Scientist: The site I'm looking at has a tryptophan set among helices. It belongs to our target, the flagellar secretion chaperone FliS from Bacillota: MLTGTPHQQNAALNQYRNTAVQTAAPEKLLLMLYDGAIRFLQQAIKAIESKKPNEAHQNIVKAQNIIVELTVTLNMDYPISHNLKSLYDFFFQHLVQANIKKDAKMIEDIVELLSDLRKTWEEAARIAKSQSHSGGAAGV

The starting binder is this nanobody: QVQLVESGGGLVRTGGSLRLSCAASGSGVNIIISKWYRQAPGLQREWIATIISDSLTNYASSVEGRFTGSRENEETVYLYLNNLEPEDTAVYYCEVFDLNSRRRYWGQGTQVTVSS

Co-folded model of the target and the binder:
């Protein structure tokens, strides 16, 4: 960006745009991870409602594995990543309790938060693409 | 326990601007996801904004380009309402997720009235 821009300076400039939209694949991968976690948790809710606790367990664990992937892919050089890590830790622990209790409402709470995050990242990715292609993202 | 208070509402003319504040009190508060809703008389509550950081925001199409949210700090979020129209008249509520208590909180609302 500046003359001979160091890698660190480019990363710092991108930190406030989009924490997850930093590399060639991160926005698509990030959204796919959120979608996968949400889908597994929705399947776990259905399994609980159908009194299939083994199926619910398997789906909760699959969602937890995705939450771990989200956590380990964070770039901790960005301030927002510390808050996201703490939020992902909460998701994991809350799902441990939901799985023990087979409590669909606790899972719904996590789905809502993941959905809020997913929609917001999707919007950030849309804006970033429109700015690089159309020379301006002036909102309508 | 965390107490969440909206403020900054009032009476304003069409085309005017207001700054709404959503402030939490309580030791160790860290608002990480905040959402703004509004409810006009006789209508259902409508989502209008989600604010995670100054660069990670999402808006309903009805307010996009006119409303801007920002996270002032761990305890306070602002919503700037610009180019207000009579249709924006409503009680505005914030809902937050506090990372430290791991709970959601709602404020009691602040009235915005836009006159012609």
């Amino acid at each position: 960006m500046l003359t001979g821009t160091p890698h660190q300076q480019n990363a710092a400039l991108n930190q406030y745009r989009n924490t997850a939209v930093q590399t060639a694949a991160p926005e698509k991968l990030l959204l796919m991870l959120y979608d996968g976690a949400i889908r597994f948790l929705q399947q776990a809710i259905k399994a609980i409602e159908s009194k299939k606790p083994n199926e619910a367990h398997q789906n909760i664990v699959k969602a937890q594995n995705i939450i771990v992937e989200l956590t380990v892919t964070l770039n901790m050089d960005y301030p927002i990543s510390h808050n996201l890590k703490s939020l992902y830790d909460f998701f994991f622990q809350h799902l441990v309790q939901a799985n023990i209790k087979k409590d669909a409402k606790m899972i719904e709470d996590i789905v809502e938060l993941l959905s809020d995050l997913r929609k917001t990242w999707e919007e950030a990715a849309r804006i970033a693409k429109s700015q690089s292609h159309s020379g301006g993202a002036a909102g309508v | 326990q965390v107490q969440l208070v909206e403020s900054g509402g009032g009476l304003v003319r069409t085309g005017g601007s207001l700054r709404l504040s959503c402030a939490a009190s309580g030791s160790g508060v860290n608002i990480i996801i905040s959402k703004w809703y509004r409810q006009a008389p006789g209508l259902q509550r409508e989502w209008i904004a989600t604010i995670i950081s100054d660069s990670l925001t999402n808006y309903a199409s009805s307010v996009e380009g006119r409303f801007t949210g920002s996270r002032e700090n761990e305890e306070t979020v602002y919503l700037y309402l610009n180019n207000l129209e009579p249709e924006d008249t409503a009680v505005y509520y914030c809902e937050v997720f506090d990372l430290n208590s791991r709970r959601r909180y709602w404020g009691q609302g602040t009235q915005v009235t836009v006159s012609s």

Colleague: Numbering runs sequentially along each chain, without an antibody scheme. All structures and binding effects here are computed, not measured. Each variant is built on the incumbent, the best design so far, and compared with it.

Scientist: How do glycine in place of the binder's Ile32, isoleucine in place of Leu56 and phenylalanine in place of Leu99 affect the bound state?

Colleague: It is predicted to be greatly destabilised. The original residues meet the target's Asn83, Thr120/Trp121 and Ser86/Leu87, respectively. The variant has no reliable placement, so the cause is unclear.

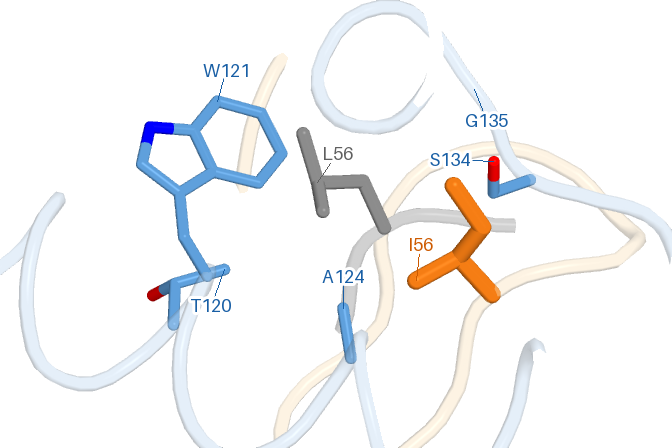
Isoleucine in place of Leu56 near the target's Thr120 and Trp121, with old side chain gray, new orange and target residues blue. These views use one predicted model apiece and draw its polar contacts as dashes; the text follows the consensus of the predictions, so the two can differ.

Scientist: With threonine in place of Ile32, phenylalanine in place of Ile33 and aspartate in place of Leu56, is binding increased, decreased or unchanged?

Colleague: Sharply decreased, in the prediction, again without a trustworthy arrangement. Phenylalanine may crowd Ile33's spot against the target's Leu117, and burying aspartate beside its Trp121 could be costly.

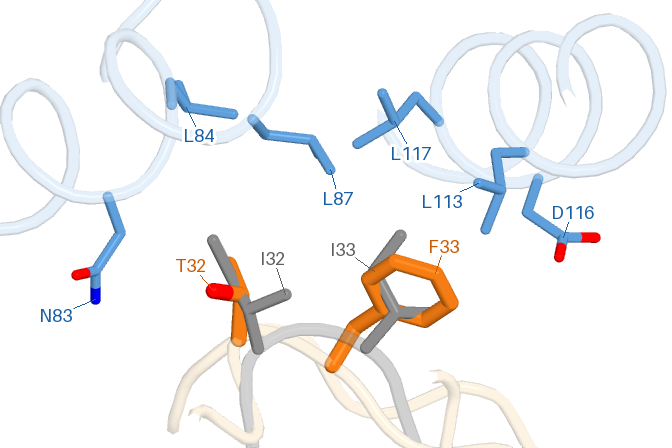
Threonine and phenylalanine in place of Ile32 and Ile33, overlaid on the earlier pose near the target's Asn83 and Leu117.

Scientist: Do aspartate in place of Asn58 and lysine in place of Arg104 make a better binder?

Colleague: Yes, a better predicted binder, and the new incumbent. Asp58 keeps contact with the target's Thr120 and Glu123 and adds a salt bridge to its Lys119, perhaps outweighing repulsion from Glu123. Lys104 retains the bridge to the target's Glu112 but leaves Leu113.

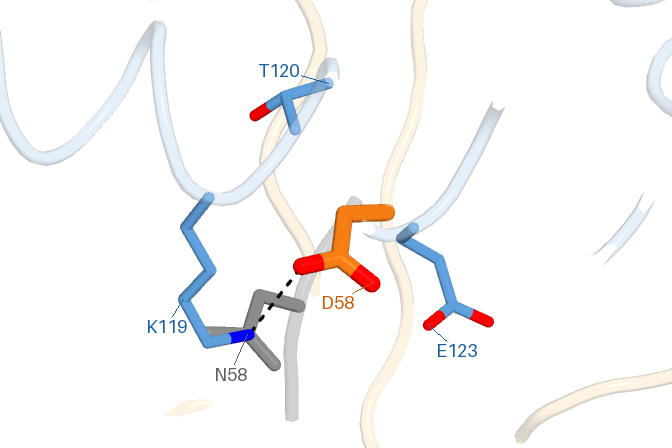
Aspartate in place of Asn58, with the target's Lys119, Thr120 and Glu123.

Scientist: What happens to affinity with leucine in place of Asp54, threonine in place of Ser55 and leucine in place of Thr57?

Colleague: Predicted affinity falls steeply. These CDR2 positions make little target contact before or after, so the added hydrophobic surface probably buys little. The binder shifts: its Ser53 gains a hydrogen bond to the target's Asn83, but its Ile33 leaves the target's Leu117.

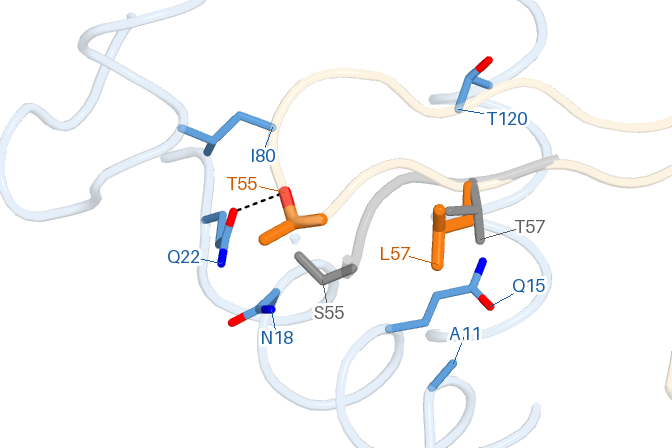
Threonine and leucine in place of Ser55 and Thr57 near the target's Ile80 and Thr120, with the old binder overlaid on the new pose.

Scientist: Does the variant with glutamate in place of Ser53 and isoleucine in place of Thr57 bind more tightly?

Colleague: No, modelled binding is weaker. Glu53 keeps the target's Ile80 and adds a hydrogen bond to its Asn83, while Ile57 only grazes the surface. The binder moves, bringing its Glu95 near the target's Glu112, but the contacts don't clearly explain the loss.

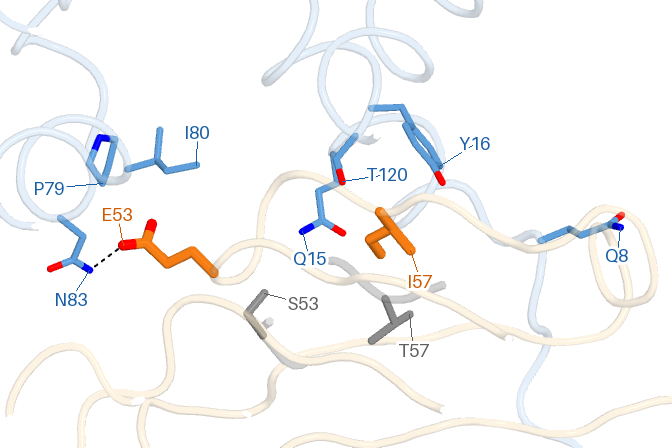
Glutamate and isoleucine in place of Ser53 and Thr57, near the target's Ile80, Asn83 and Thr120.

Scientist: Do alanine in place of Ser53, proline in place of Tyr59 and alanine in place of Leu99 undermine the incumbent's binding?

Colleague: Yes, severely, by prediction, leaving no dependable placement. Alanine probably cannot cover the target's Ser86, Leu87 and Phe90 as Leu99 does. Tyr59 has no steady target contact, but proline could distort the nanobody's backbone.

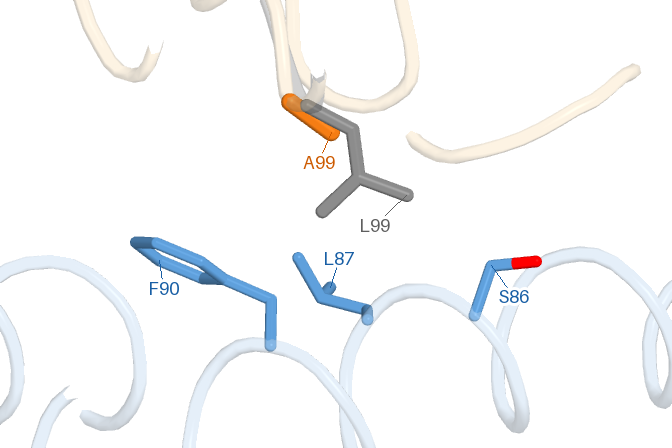
Alanine in place of Leu99, with the target's Ser86, Leu87 and Phe90.

Scientist: How does the bound state respond to leucine in place of Ile33, glutamate in place of Ser53 and isoleucine in place of Leu99?

Colleague: It is strongly destabilised in the model. Glu53 again hydrogen-bonds to the target's Asn83, but Leu33 loses the target's Leu117 and Ile99 loses its Phe90. Leucine and isoleucine differ only in branching, so shape seems to matter here.

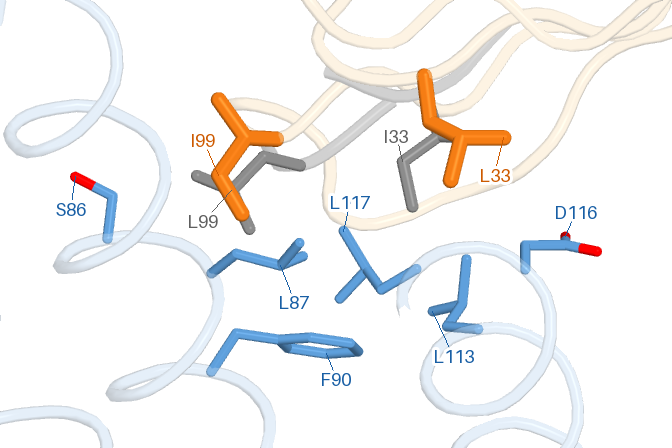
Leucine in place of Ile33 and isoleucine in place of Leu99, near the target's Leu87, Phe90 and Leu117.

Scientist: How would you classify binding with isoleucine in place of Leu56, leucine in place of Thr57 and tyrosine in place of Phe97?

Colleague: As greatly decreased, with no credible complex predicted. Phe97 lies against the target's Leu87, Phe90 and Leu113, where a hydroxyl might lack a partner. Isoleucine may also fit poorly beside the target's Trp121.

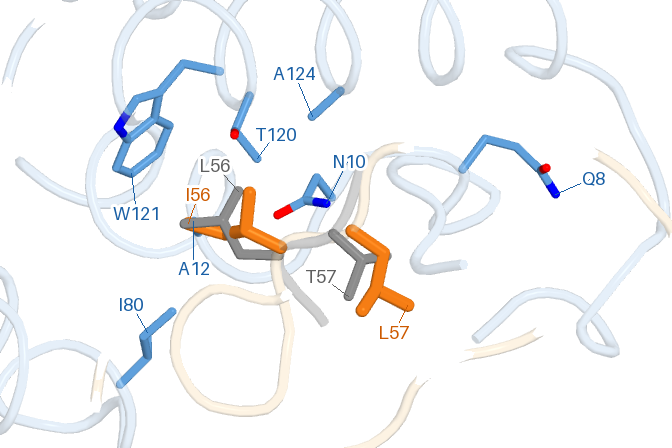
Isoleucine and leucine in place of Leu56 and Thr57, near the target's Thr120 and Trp121.

Scientist: Is the binder better with tryptophan in place of Ile33, valine in place of Leu56 and valine in place of Phe97?

Colleague: No, it is predicted to be much poorer, and its position is uncertain. Tryptophan may overfill the space by the target's Leu117, while the valines could fall short of its Trp121 and Phe90.

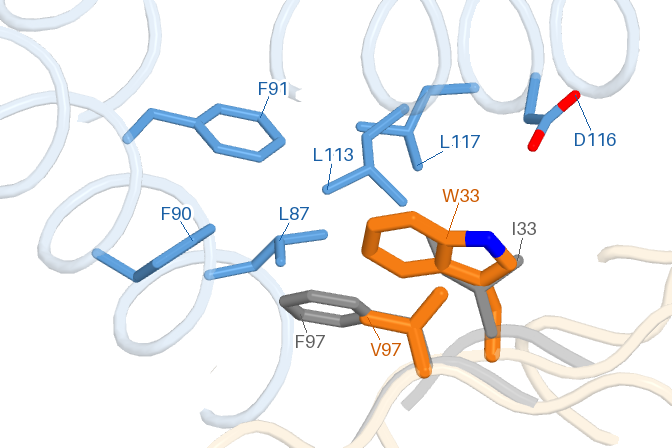
Tryptophan and valine in place of Ile33 and Phe97, overlaid on the earlier pose near the target's Phe90, Leu113 and Leu117.

Scientist: How does affinity change with aspartate in place of Ser55, tyrosine in place of Leu56 and lysine in place of Arg102?

Colleague: Predicted affinity increases, making this the incumbent. Tyr56 keeps the target's Trp121 and trades Thr120 for Ile80 and Ala124, suggesting that a ring spans this patch well. Asp55 has no steady partner, and Lys102 preserves contact with the target's Phe90. The binder's Asn30 also gains a hydrogen bond to the target's Asn83.

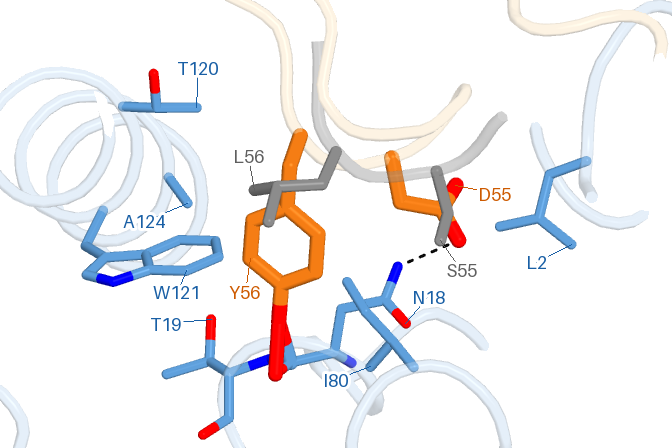
Aspartate and tyrosine in place of Ser55 and Leu56, near the target's Ile80, Trp121 and Ala124.

Scientist: Is binding tighter with glycine in place of Asp55, leucine in place of Tyr56 and serine in place of Asp58?

Colleague: No, it is expected to be weaker. Leu56 regains the target's Thr120 but gives up Ile80 and Ala124. Ser58 swaps the salt bridge with the target's Lys119 for a hydrogen bond to Thr120, and the binder shifts. Either loss could contribute.

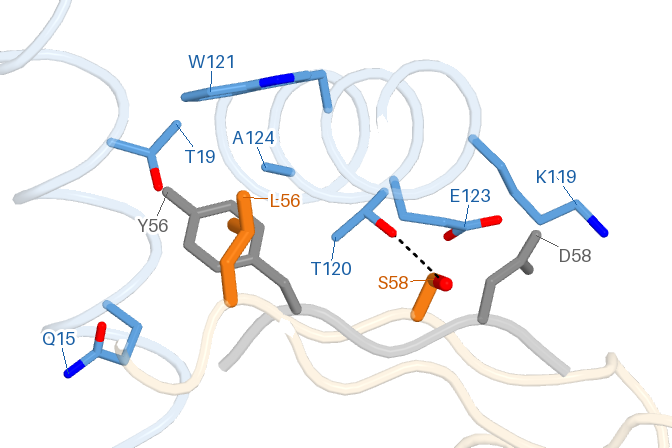
Leucine and serine in place of Tyr56 and Asp58, near the target's Lys119, Thr120 and Trp121.

Scientist: Do proline in place of Ile33, lysine in place of Ser53 and methionine in place of Leu99 undermine binding?

Colleague: Yes, heavily, in the prediction, and no convincing arrangement emerges. Proline might distort CDR1 where it meets the target's Leu117, and flexible methionine may sit less snugly against its Leu87.

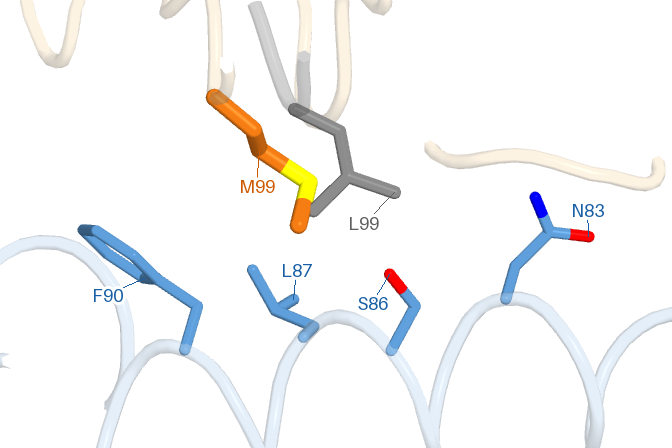
Methionine in place of Leu99, with the target's Asn83, Ser86, Leu87 and Phe90.

Scientist: What do leucine in place of Asn30, glutamate in place of Asp54 and leucine in place of Tyr56 do to the bound state?

Colleague: They are predicted to destabilise it. Leu30 cannot keep the hydrogen bond to the target's Asn83, Leu56 again loses its Ile80 and Ala124, and Glu54 finds no steady partner. New CDR1 contacts with the target's Leu87 apparently don't compensate.

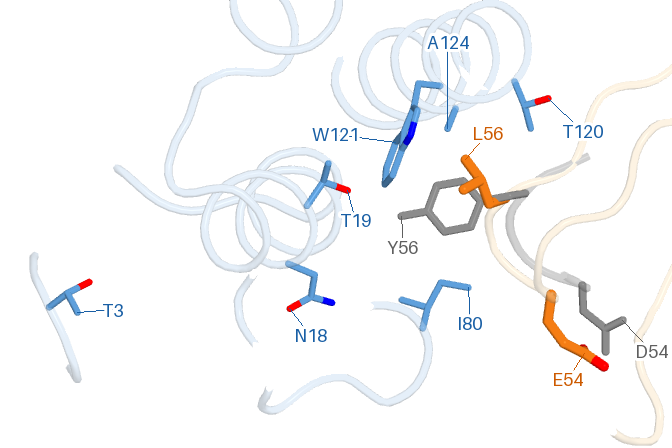
Glutamate and leucine in place of Asp54 and Tyr56, near the target's Ile80, Trp121 and Ala124.

Scientist: With valine in place of Ile33, threonine in place of Ser34 and phenylalanine in place of Tyr56, does binding rise, fall or hold?

Colleague: Predicted binding rises, and this variant becomes the incumbent. Val33 meets the target's Leu87 and Leu113 instead of Leu117, while Phe56 keeps its Ile80 and Trp121 and exchanges Ala124 for Thr120. Thr34 makes no steady contact. The binder's Lys35 gains a salt bridge to the target's Glu112, though Asn30 loses its hydrogen bond. No single mutation can take the credit.

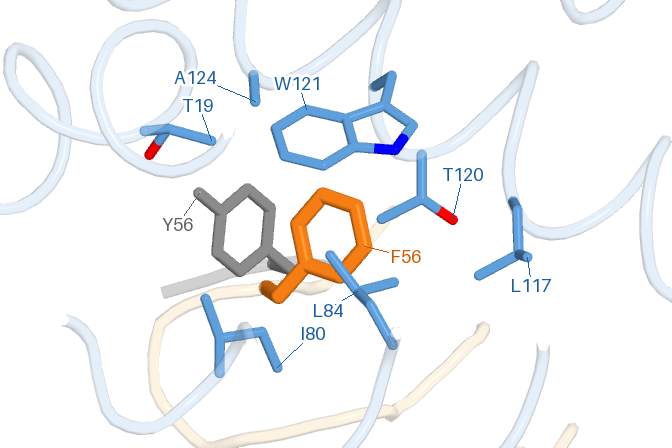
Phenylalanine in place of Tyr56, with the target's Ile80, Thr120 and Trp121.

Scientist: Do arginine in place of Ile32 and threonine in place of Ile52 give a better binder?

Colleague: No, a far poorer one, by prediction. Arg32 keeps the target's Asn83, Ser86 and Leu87 and adds a hydrogen bond to Ser86, but brings charge beside a hydrophobic patch. The smaller Thr52 only brushes the target's Thr120, suggesting looser packing.

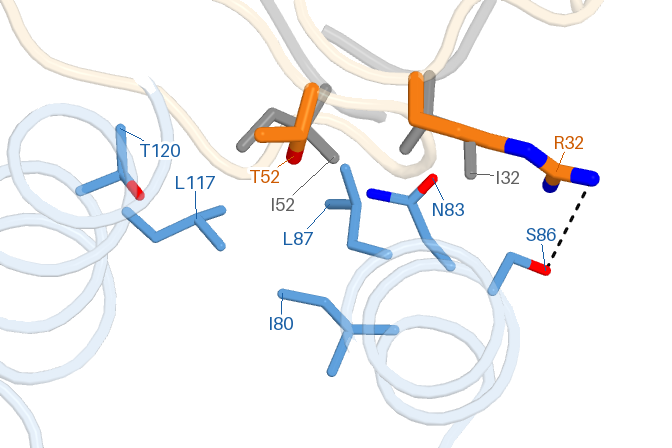
Arginine and threonine in place of Ile32 and Ile52, near the target's Ser86, Leu87 and Thr120.

Scientist: How does affinity fare with asparagine in place of Asp55 and phenylalanine in place of Leu99?

Colleague: Computed affinity drops sharply, with no reliable placement. Asp55 only skims the target's Tyr16, whereas Leu99 rests against its Leu87 and Phe90, so an oversized ring is the likelier cause, though unproven.

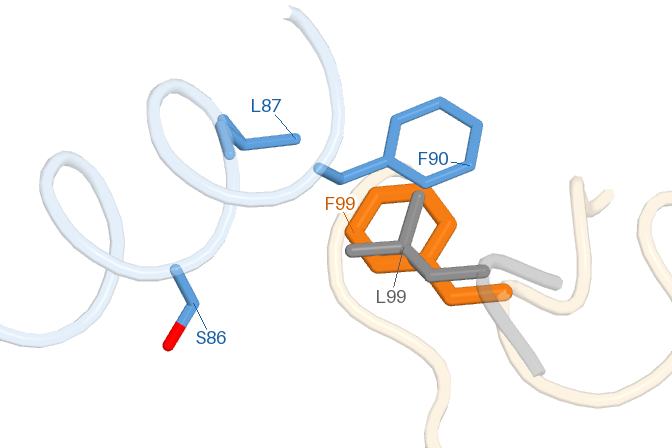
Phenylalanine in place of Leu99, with the target's Ser86, Leu87 and Phe90.

Scientist: Which design is best overall?

Colleague: The one carrying Val33, Thr34, Asp55, Phe56, Asp58, Lys102 and Lys104, predicted with a confident interface and far better binding than the start: QVQLVESGGGLVRTGGSLRLSCAASGSGVNIIVTKWYRQAPGLQREWIATIISDDFTDYASSVEGRFTGSRENEETVYLYLNNLEPEDTAVYYCEVFDLNSKRKYWGQGTQVTVSS

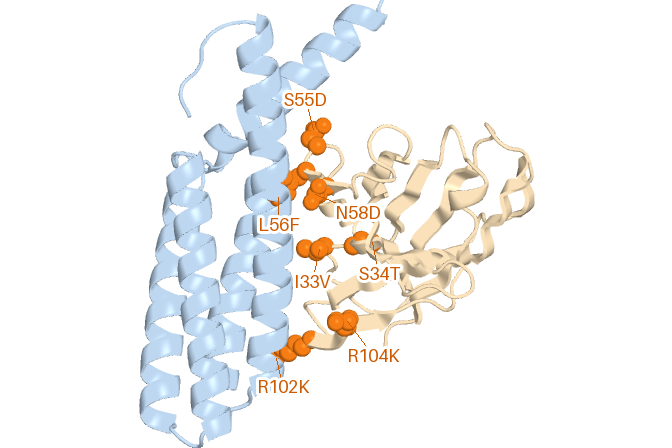
The final complex, with target pale blue, binder pale orange and side chains differing from the start as orange spheres.

Scientist: So what does FliS want from a binder?

Colleague: The predictions favor closely fitted hydrophobic side chains with complementary charges alongside. On the binder, that means an aromatic ring at 56 against the target's Ile80 and Trp121, and Ile52 against its Thr120. The binder's Ile32, Val33, Phe97 and Leu99 together cover the target's Leu87, Phe90 and Leu113. An acid at binder position 58 pairs with the target's Lys119, and lysines at 35 and 104 answer its Glu112, with Lys35 also reaching Asp116.

The predictions disfavor variants that replace Ile32, Phe97 or Leu99, put bulky rings or proline at 33, place isoleucine, valine or aspartate at 56, or add hydrophobic bulk at 57. Extra hydrogen bonds don't guarantee a gain. Since mutations always come in groups here, each preference remains an inference.